# An antibody interface on a RelE/ParE family toxin

The surface covered by the starting antibody runs from a helix near the target's N-terminus, across neighbouring strands, to a proline-rich tail ending in phenylalanine. The target is a type II toxin-antitoxin system RelE/ParE family toxin from Embleya hyalina, possibly one domain of it, and the binder is an antibody Fv. All structures and binding outcomes here are predictions, with no experimental measurement behind them.

Target sequence: MSYAVAYAPAAEVELRRLGPDPLRAFERGMGVLARDPYGHGSGPARAGYEDCRDATVADVVIRYEVSKSVLRVTVVRATPSPF

Starting design: VH: EVQLQESGPSLVKPSQTLSLTCSVTGDSVTKMLVSWIRKFPGNKLEYMGYITNGGYTNYHPSLKSRISITRDTSKNQYYLQLNSVTTEDTATYYCASSKSHVWGAGTTVTVSS VL: DIVLTQSPATLSVTPGDSVSLSCRASQSVSNNLHWYQQKSHESPRLLIKYASKLLSGIPSRFSGSGSGTDFTLSINSVETEDFGMYFCQQNSLDTVTFGGGTKLEIK

Modelled complex:
């Protein structure tokens, strides 16, 4: 079962800053995350908040929210890994 | 294989602008995020900022008022300017690539009268 | 700012010893914690990314573990070329910071 991916306005702005090649790689990697949004390489952004998560996708660090009832992942922040 | 090399003056006077160049060679230069980092006497490392493949810049908040990172994609060069330097800016300055995880050899800059 | 505290500041060992270097974050960085080596007169070299992923070309005697706030770099059977400085670095969302470093030196 695959989750739909949505982007908050801040994340859309941040992703546009990457440039086209990194953005395409990120979009491909989000397909993988959407199949298992609780999977390996992700974790809660803070203890006790299992549906607000951090992960790295194609060298972009993201914070995202999982809405189980509607099968949606919303990316709320996206910043490139600098090194 | 990506290689980075910093260049610029080794001595800068207080209140002047420090200007450094990072020259990049190798296979994937046009797809890189380039960062600037400095190492102070005593081995403390400080991230300064980066410029993305798309040209967007991010700066450490403590430097935001004095720093500028730019690039010339036709020359594969990246530039650091740090305005109004003090002796506290004496450090070894590195540029680094996010894609290849390679750092340049570094260039030591002394700020003194 | 997220502070990374590395311990010990200096670790004196004989080649062949196995060692663990600690990095503690002031708040969770998830797995966005990376380890660098810097030898005298050299630039930093990335050893481990995302807490535990060993980079290609880095000897298998290096390994990393941890998540959240407590991270460890392990070197199994230290070799003479391993002496130098080791830094941890985090890049959670809005911040990039480095630890103060651990000096690995010959006893």
């Amino acid at each position: 079962m695959s989750y739909a991916v949505a982007y908050a306005p801040a994340a859309e702005v941040e992703l546009r800053r990457l440039g086209p090649d990194p953005l395409r790689a990120f979009e491909r990697g989000m397909g993988v995350l959407a199949r298992d949004p609780y999977g390996h390489g992700s974790g809660p952004a803070r203890a006790g908040y299992e549906d607000c998560r951090d992960a790295t996708v194609a060298d972009v660090v993201i914070r995202y929210e999982v809405s189980k009832s509607v099968l949606r992942v919303t990316v709320v922040r996206a910043t490139p890994s600098p090194f | 294989e990506v290689q980075l090399q910093e260049s610029g003056p080794s001595l800068v006077k207080p209140s002047q602008t420090l200007s450094l160049t990072c020259s990049v060679t190798g296979d994937s230069v046009t797809k890189m995020l380039v960062s600037w980092i400095r190492k102070f006497p005593g081995n403390k490392l400080e991230y300064m900022g980066y410029i993305t493949n798309g040209g967007y810049t991010n700066y450490h908040p403590s430097l935001k008022s004095r720093i500028s990172i730019t690039r010339d994609t036709s020359k594969n060069q990246y530039y650091l300017q740090l305005n109004s330097v003090t002796t506290e800016d004496t450090a070894t300055y590195y540029c680094a690539s996010s894609k290849s995880h390679v750092w340049g050899a570094g260039t030591t800059v002394t700020v003194s009268s | 700012d997220i502070v990374l505290t590395q311990s010990p500041a200096t670790l004196s060992v004989t080649p062949g010893d196995s060692v663990s270097l600690s990095c503690r974050a002031s708040q969770s960085v998830s797995n966005n914690l990376h380890w660098y080596q810097q030898k005298s007169h050299e630039s930093p070299r990335l050893l481990i990314k995302y807490a535990s992923k060993l980079l290609s070309g880095i000897p298998s005697r290096f390994s990393g573990s941890g998540s959240g706030t407590d991270f460890t770099l392990s070197i199994n059977s230290v070799e003479t070329e391993d002496f130098g400085m080791y830094f941890c670095q985090q890049n959670s969302l809005d911040t990039v910071t480095f630890g103060g470093g651990t000096k690995l030196e010959i006893k």

Numbering is sequential along each chain. Binder residues are labelled heavy-chain or light-chain, and unlabelled residues belong to the target. Each round modifies the running best, initially the starting design, and is compared with it.

## The rim of the site

Round 1 combines heavy-chain leucine 33 to valine, heavy-chain asparagine 53 to tyrosine and light-chain serine 30 to aspartate. The predicted effect is negative, and the set is discarded. Originally the leucine rests on the target's Pro80 and Pro82, the asparagine lies against Pro22, and the serine grazes Gly43 and Asp54. The variant cannot be placed reliably, and no single substitution can be blamed.

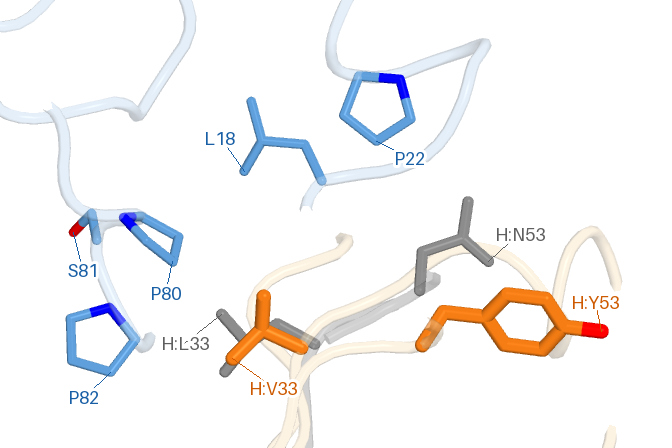
Heavy-chain leucine 33 to valine and asparagine 53 to tyrosine near Pro22, Pro80 and Pro82, with old side chains gray, new ones orange and target residues blue. Throughout, dashed lines are the polar contacts of just the one model drawn; only those that persist from model to model count as bonds in the text.

Round 2 changes light-chain aspartate 94 to glutamate, in CDR-L3, and predicted binding is essentially unchanged. The longer acid keeps the salt bridge with the target's Arg77 and no longer sits close to the like-charged Glu14, but that relief brings no evident benefit. The aspartate stays.

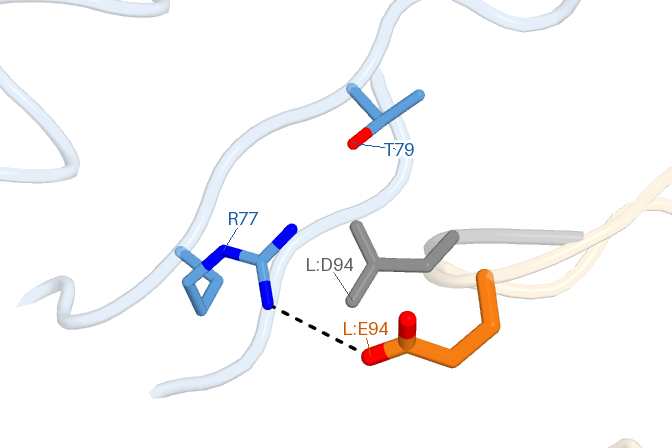
Light-chain aspartate 94 to glutamate, with target Arg77 and Thr79.

In round 3, heavy-chain threonine 52 to asparagine has a neutral predicted effect and is not kept. This CDR-H2 threonine only brushes the target's Arg17 and Pro80, and the asparagine brushes just Arg17, so little appears to be at stake.

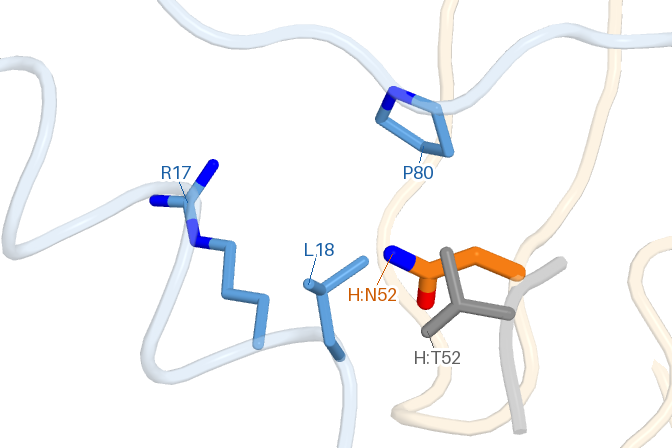
Heavy-chain threonine 52 to asparagine, with target Arg17, Leu18 and Pro80.

## The heavy chain at the tail and helix

With heavy-chain serine 98 to tyrosine in round 4, the modelled interaction gets weaker, so the serine stays. It lies in CDR-H3, directly against the target's Pro82 and Phe83. No dependable pose emerges for the variant, plausibly because an aromatic ring takes space that the tail needs.

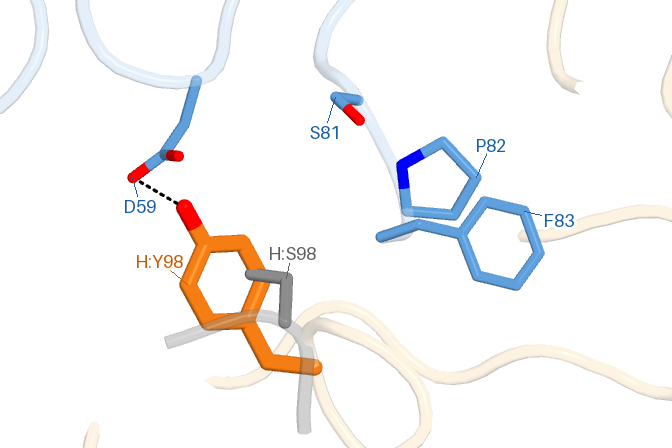
Heavy-chain serine 98 to tyrosine, with target Asp59, Ser81, Pro82 and Phe83.

Round 5, heavy-chain glycine 54 to glutamate in CDR-H2, gives neither a predicted gain nor a loss and is set aside. The glycine skims the target's Arg17 and Leu18. The glutamate lies against Gly19 and forms no salt bridge with the arginine, which may explain why its charge earns nothing.

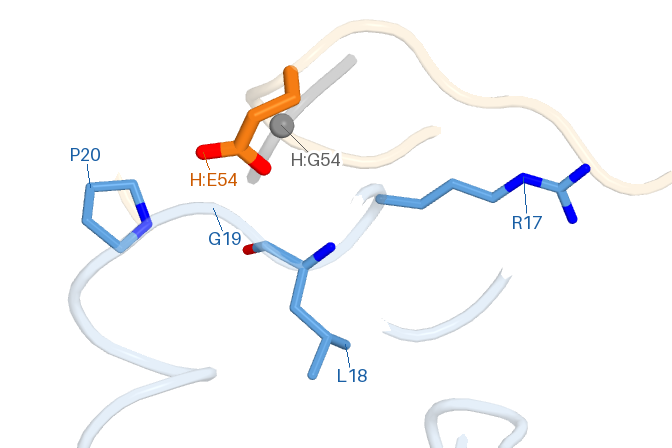
Heavy-chain glycine 54 to glutamate, with target Arg17, Leu18, Gly19 and Pro20.

Heavy-chain alanine 96 to leucine, in round 6, leaves the modelled interaction about the same. Both CDR-H3 side chains touch the target's Phe83, but with leucine present, heavy-chain Ser35 loses its contact with that ring. The extra bulk seems to trade one contact for another, and the starting design remains the running best.

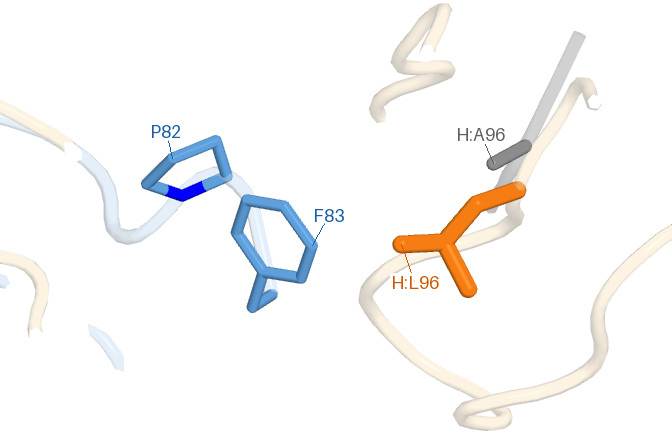
Heavy-chain alanine 96 to leucine, with target Pro82 and Phe83.

## CDR-H2 and CDR-L3

Round 7 brings together heavy-chain asparagine 53 to aspartate, heavy-chain glycine 54 to asparagine and light-chain leucine 93 to glutamine. The variant is predicted to bind more tightly and becomes the running best.

The pose shifts. Heavy-chain Asp53 forms a salt bridge with the target's Arg17 in place of the old Pro22 contact, while heavy-chain Asn54 lies against Arg17 and hydrogen-bonds to Glu14. The light-chain leucine had covered Val61, Ile62, Arg63 and Arg77, with a backbone hydrogen bond to Thr79. The glutamine instead meets Asp54 and bonds through its backbone to Thr56. Polar groups plausibly suit these charged surfaces, though the round cannot apportion credit.

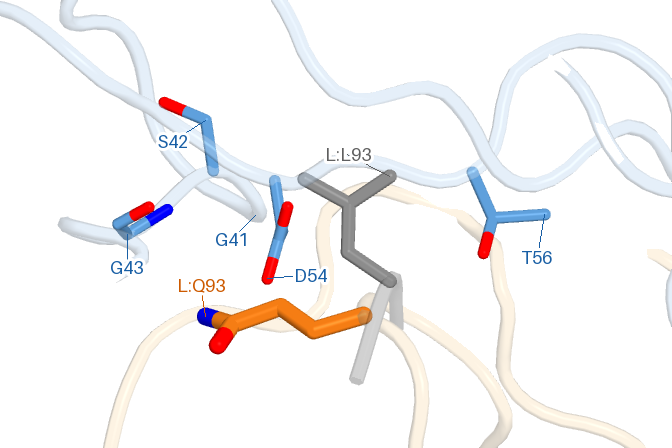
Light-chain leucine 93 to glutamine near target Gly41, Ser42, Asp54 and Thr56, with the old binder laid onto the new pose.

Round 8 takes heavy-chain tyrosine 50 to glycine, at a large predicted loss, and the tyrosine is retained. Its CDR-H2 ring supports the target's Pro82, a favourable pairing of aromatic face and proline ring. Glycine probably removes that platform, and the variant has no trustworthy pose.

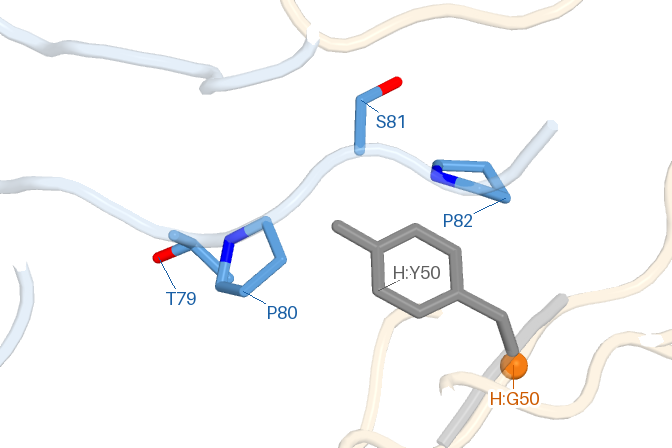
Heavy-chain tyrosine 50 to glycine near target Pro80 and Pro82, with the variant laid onto the earlier pose.

In round 9, light-chain aspartate 94 becomes glycine, and the modelled interaction gets stronger. In the shifted pose the aspartate sits near the target's Asp54, acid against acid. Glycine removes that likely repulsion and makes a backbone hydrogen bond to Thr56. Light-chain Ser92 gives up its bonding to Thr56, while heavy-chain Ser35 and Ser98 gain hydrogen bonds to the Pro82 backbone. This variant is the new running best.

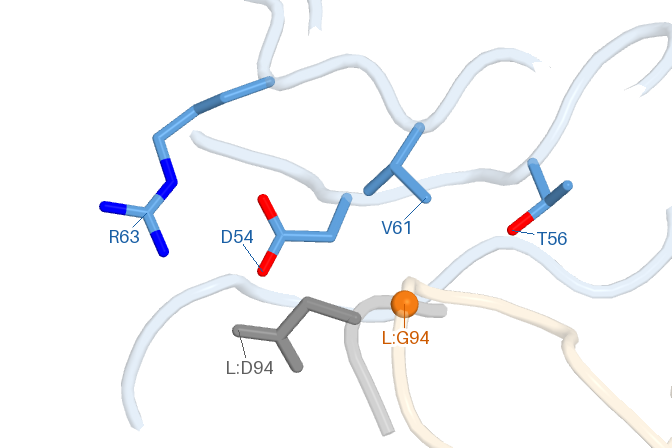
Light-chain aspartate 94 to glycine, with target Asp54, Thr56, Val61 and Arg63.

Round 10 joins heavy-chain aspartate 53 to tyrosine, light-chain asparagine 91 to glutamate and light-chain glycine 94 to aspartate. The predicted effect is strongly negative, and none is kept. The pose moves, and the tyrosine settles on the target's Leu18 and Pro22, abandoning the Arg17 salt bridge. The glutamate touches Val61 and still bonds to Ser81, but lacks the asparagine's hydrogen bonds to Thr56 and Phe83. The aspartate loses glycine's bond to Thr56 and finds no stable partner. Any of these could contribute.

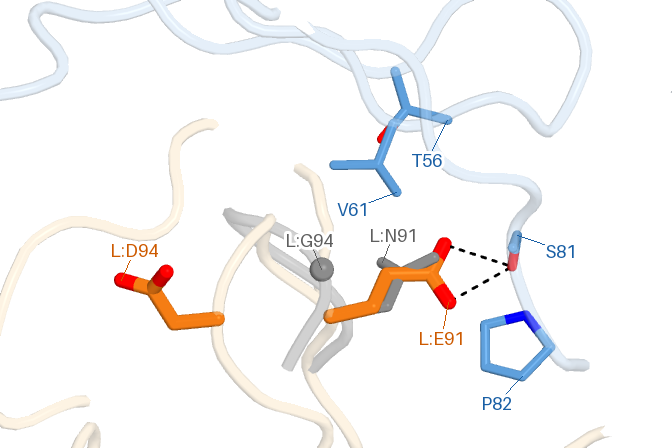
Light-chain asparagine 91 to glutamate and glycine 94 to aspartate near target Thr56, Val61 and Ser81, with the old binder laid onto the new pose.

Light-chain glutamine 93 to leucine is the only substitution in round 11. The variant is predicted to bind much more weakly and is dropped. In the running best, the glutamine hydrogen-bonds to the target's Gly41 backbone, rests on Ser42 and Asp54, and bonds through its own backbone to Thr56. Leucine, with no polar side-chain group, merely grazes Arg63. The pose shifts and CDR-H2 loses its salt bridge to Arg17 and hydrogen bond to Glu14, suggesting that the glutamine helps orient the whole antibody.

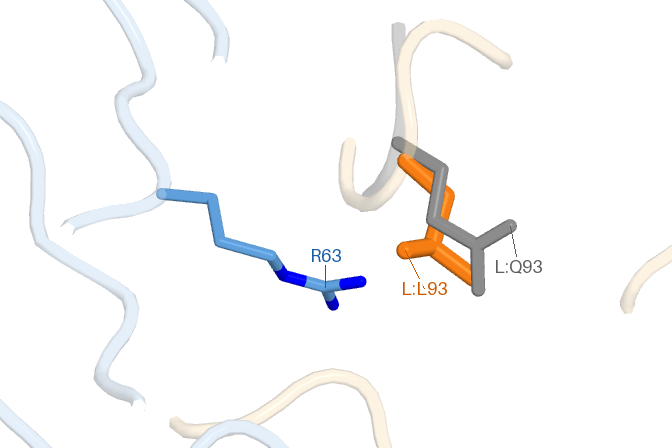
Light-chain glutamine 93 to leucine near target Arg63, with the old binder laid onto the new pose.

## The target's loops and strands

Round 12 introduces heavy-chain tyrosine 50 to serine, light-chain serine 28 to tryptophan and light-chain serine 92 to threonine. A large predicted loss follows, and the running best stands. The tyrosine bonds to the target's Pro80 backbone and supports Pro82, whereas serine scarcely reaches Pro82. Both light-chain serines hydrogen-bond to the Gly41 backbone, but the tryptophan only leans on His40 and the threonine on Gly41. Losing the tyrosine ring is a likely cause, given round 8, though it is not isolated here.

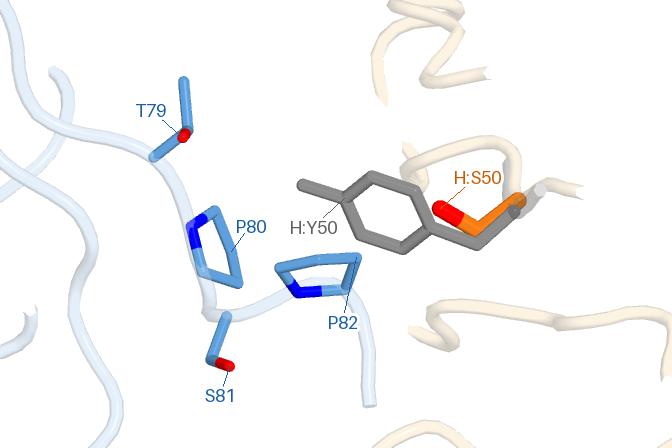
Heavy-chain tyrosine 50 to serine, with target Thr79, Pro80, Ser81 and Pro82.

Round 13 combines heavy-chain tyrosine 56 to asparagine, light-chain glutamine 93 to leucine and light-chain glycine 94 to aspartate. The modelled interaction gets much weaker, so the set is rejected. The CDR-H2 tyrosine rests on the target's Thr79, while the asparagine bonds to the Arg17 backbone in a shifted pose. CDR-L3 leaves Thr56 at both substituted positions and resumes its starting contacts, with leucine on the Val61 to Arg63 stretch and aspartate paired with Arg77. These apparently fail to compensate for the lost bonds, including those of CDR-H2 to Glu14 and the Arg17 side chain.

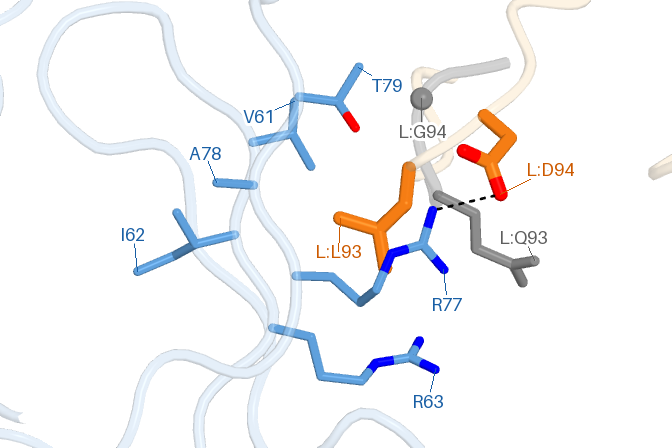
Light-chain glutamine 93 to leucine and glycine 94 to aspartate near target Val61, Arg63 and Arg77, with the old binder laid onto the new pose.

For light-chain asparagine 32 to leucine, in round 14, the predicted effect is sharply negative, and the asparagine stays. This CDR-L1 residue lies against the target's Thr56 and hydrogen-bonds to its backbone. Leucine is similar in size but cannot make that bond, a plausible reason why the variant finds no reliable placement.

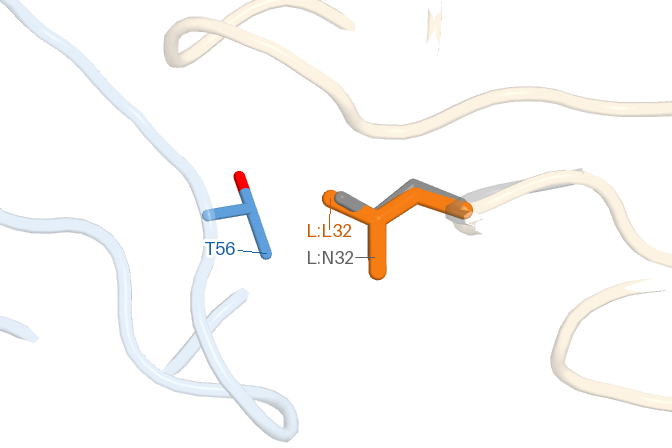
Light-chain asparagine 32 to leucine near target Thr56, with the variant laid onto the earlier pose.

Round 15 makes the substitutions heavy-chain aspartate 53 to tyrosine, light-chain glutamine 93 to leucine and light-chain glycine 94 to aspartate. This variant is predicted to bind more weakly and is not adopted. The pose shifts, and the tyrosine exchanges the salt bridge with the target's Arg17 for contact with Leu18 and Gly19. The leucine and aspartate again turn from Thr56 toward Arg77. The contacts do not explain why the loss is smaller than with the leucine alone.

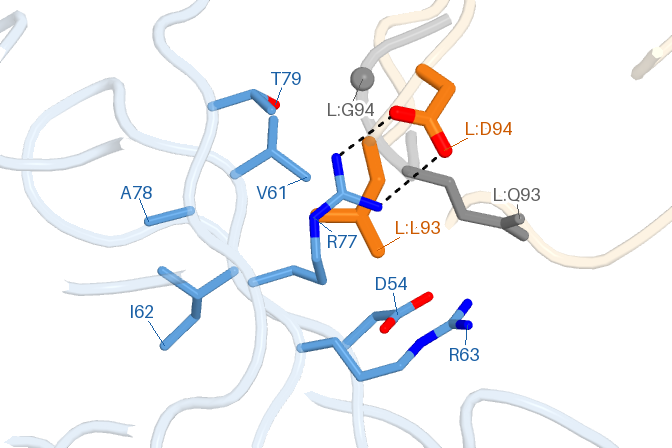
Light-chain glutamine 93 to leucine and glycine 94 to aspartate near target Asp54, Val61 and Arg77, with the old binder laid onto the new pose.

## What the target wants from a binder

The best design overall comes from round 9 and carries heavy-chain Asp53 and Asn54 with light-chain Gln93 and Gly94. It is predicted to bind much more tightly than the starting design, with moderate confidence in the modelled interface.

Final design: VH: EVQLQESGPSLVKPSQTLSLTCSVTGDSVTKMLVSWIRKFPGNKLEYMGYITDNGYTNYHPSLKSRISITRDTSKNQYYLQLNSVTTEDTATYYCASSKSHVWGAGTTVTVSS VL: DIVLTQSPATLSVTPGDSVSLSCRASQSVSNNLHWYQQKSHESPRLLIKYASKLLSGIPSRFSGSGSGTDFTLSINSVETEDFGMYFCQQNSQGTVTFGGGTKLEIK

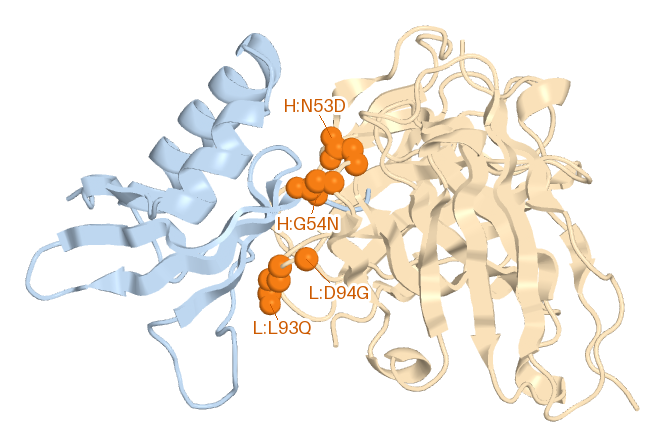
The final complex, with the target pale blue, the binder pale orange and side chains that differ from the start as orange spheres.

At the target's tail, the predictions favor an aromatic platform for Pro82, supplied by heavy-chain Tyr50, and a small residue at heavy-chain position 98. Phe83 sits in a largely hydrophobic pocket that includes heavy-chain Ile37, Tyr47 and Trp103 and light-chain Val96. Extra bulk at heavy-chain position 96 adds nothing.

Around the target's Gly41, Asp54 and Thr56, they favor uncharged hydrogen-bonding partners, notably light-chain Asn32 and Gln93, with glycine at light-chain position 94. At the helix, heavy-chain Asp53 and Asn54 complement Arg17 and Glu14, although their benefit is seen only in combination with light-chain Gln93.

The predictions argue against shrinking heavy-chain Tyr50, placing tyrosine at heavy-chain position 98, putting leucine at light-chain position 32 or 93, or bringing an acid at light-chain position 94 close to the target's Asp54. Tyrosine at heavy-chain position 53 is also suspect, though it is never tested alone.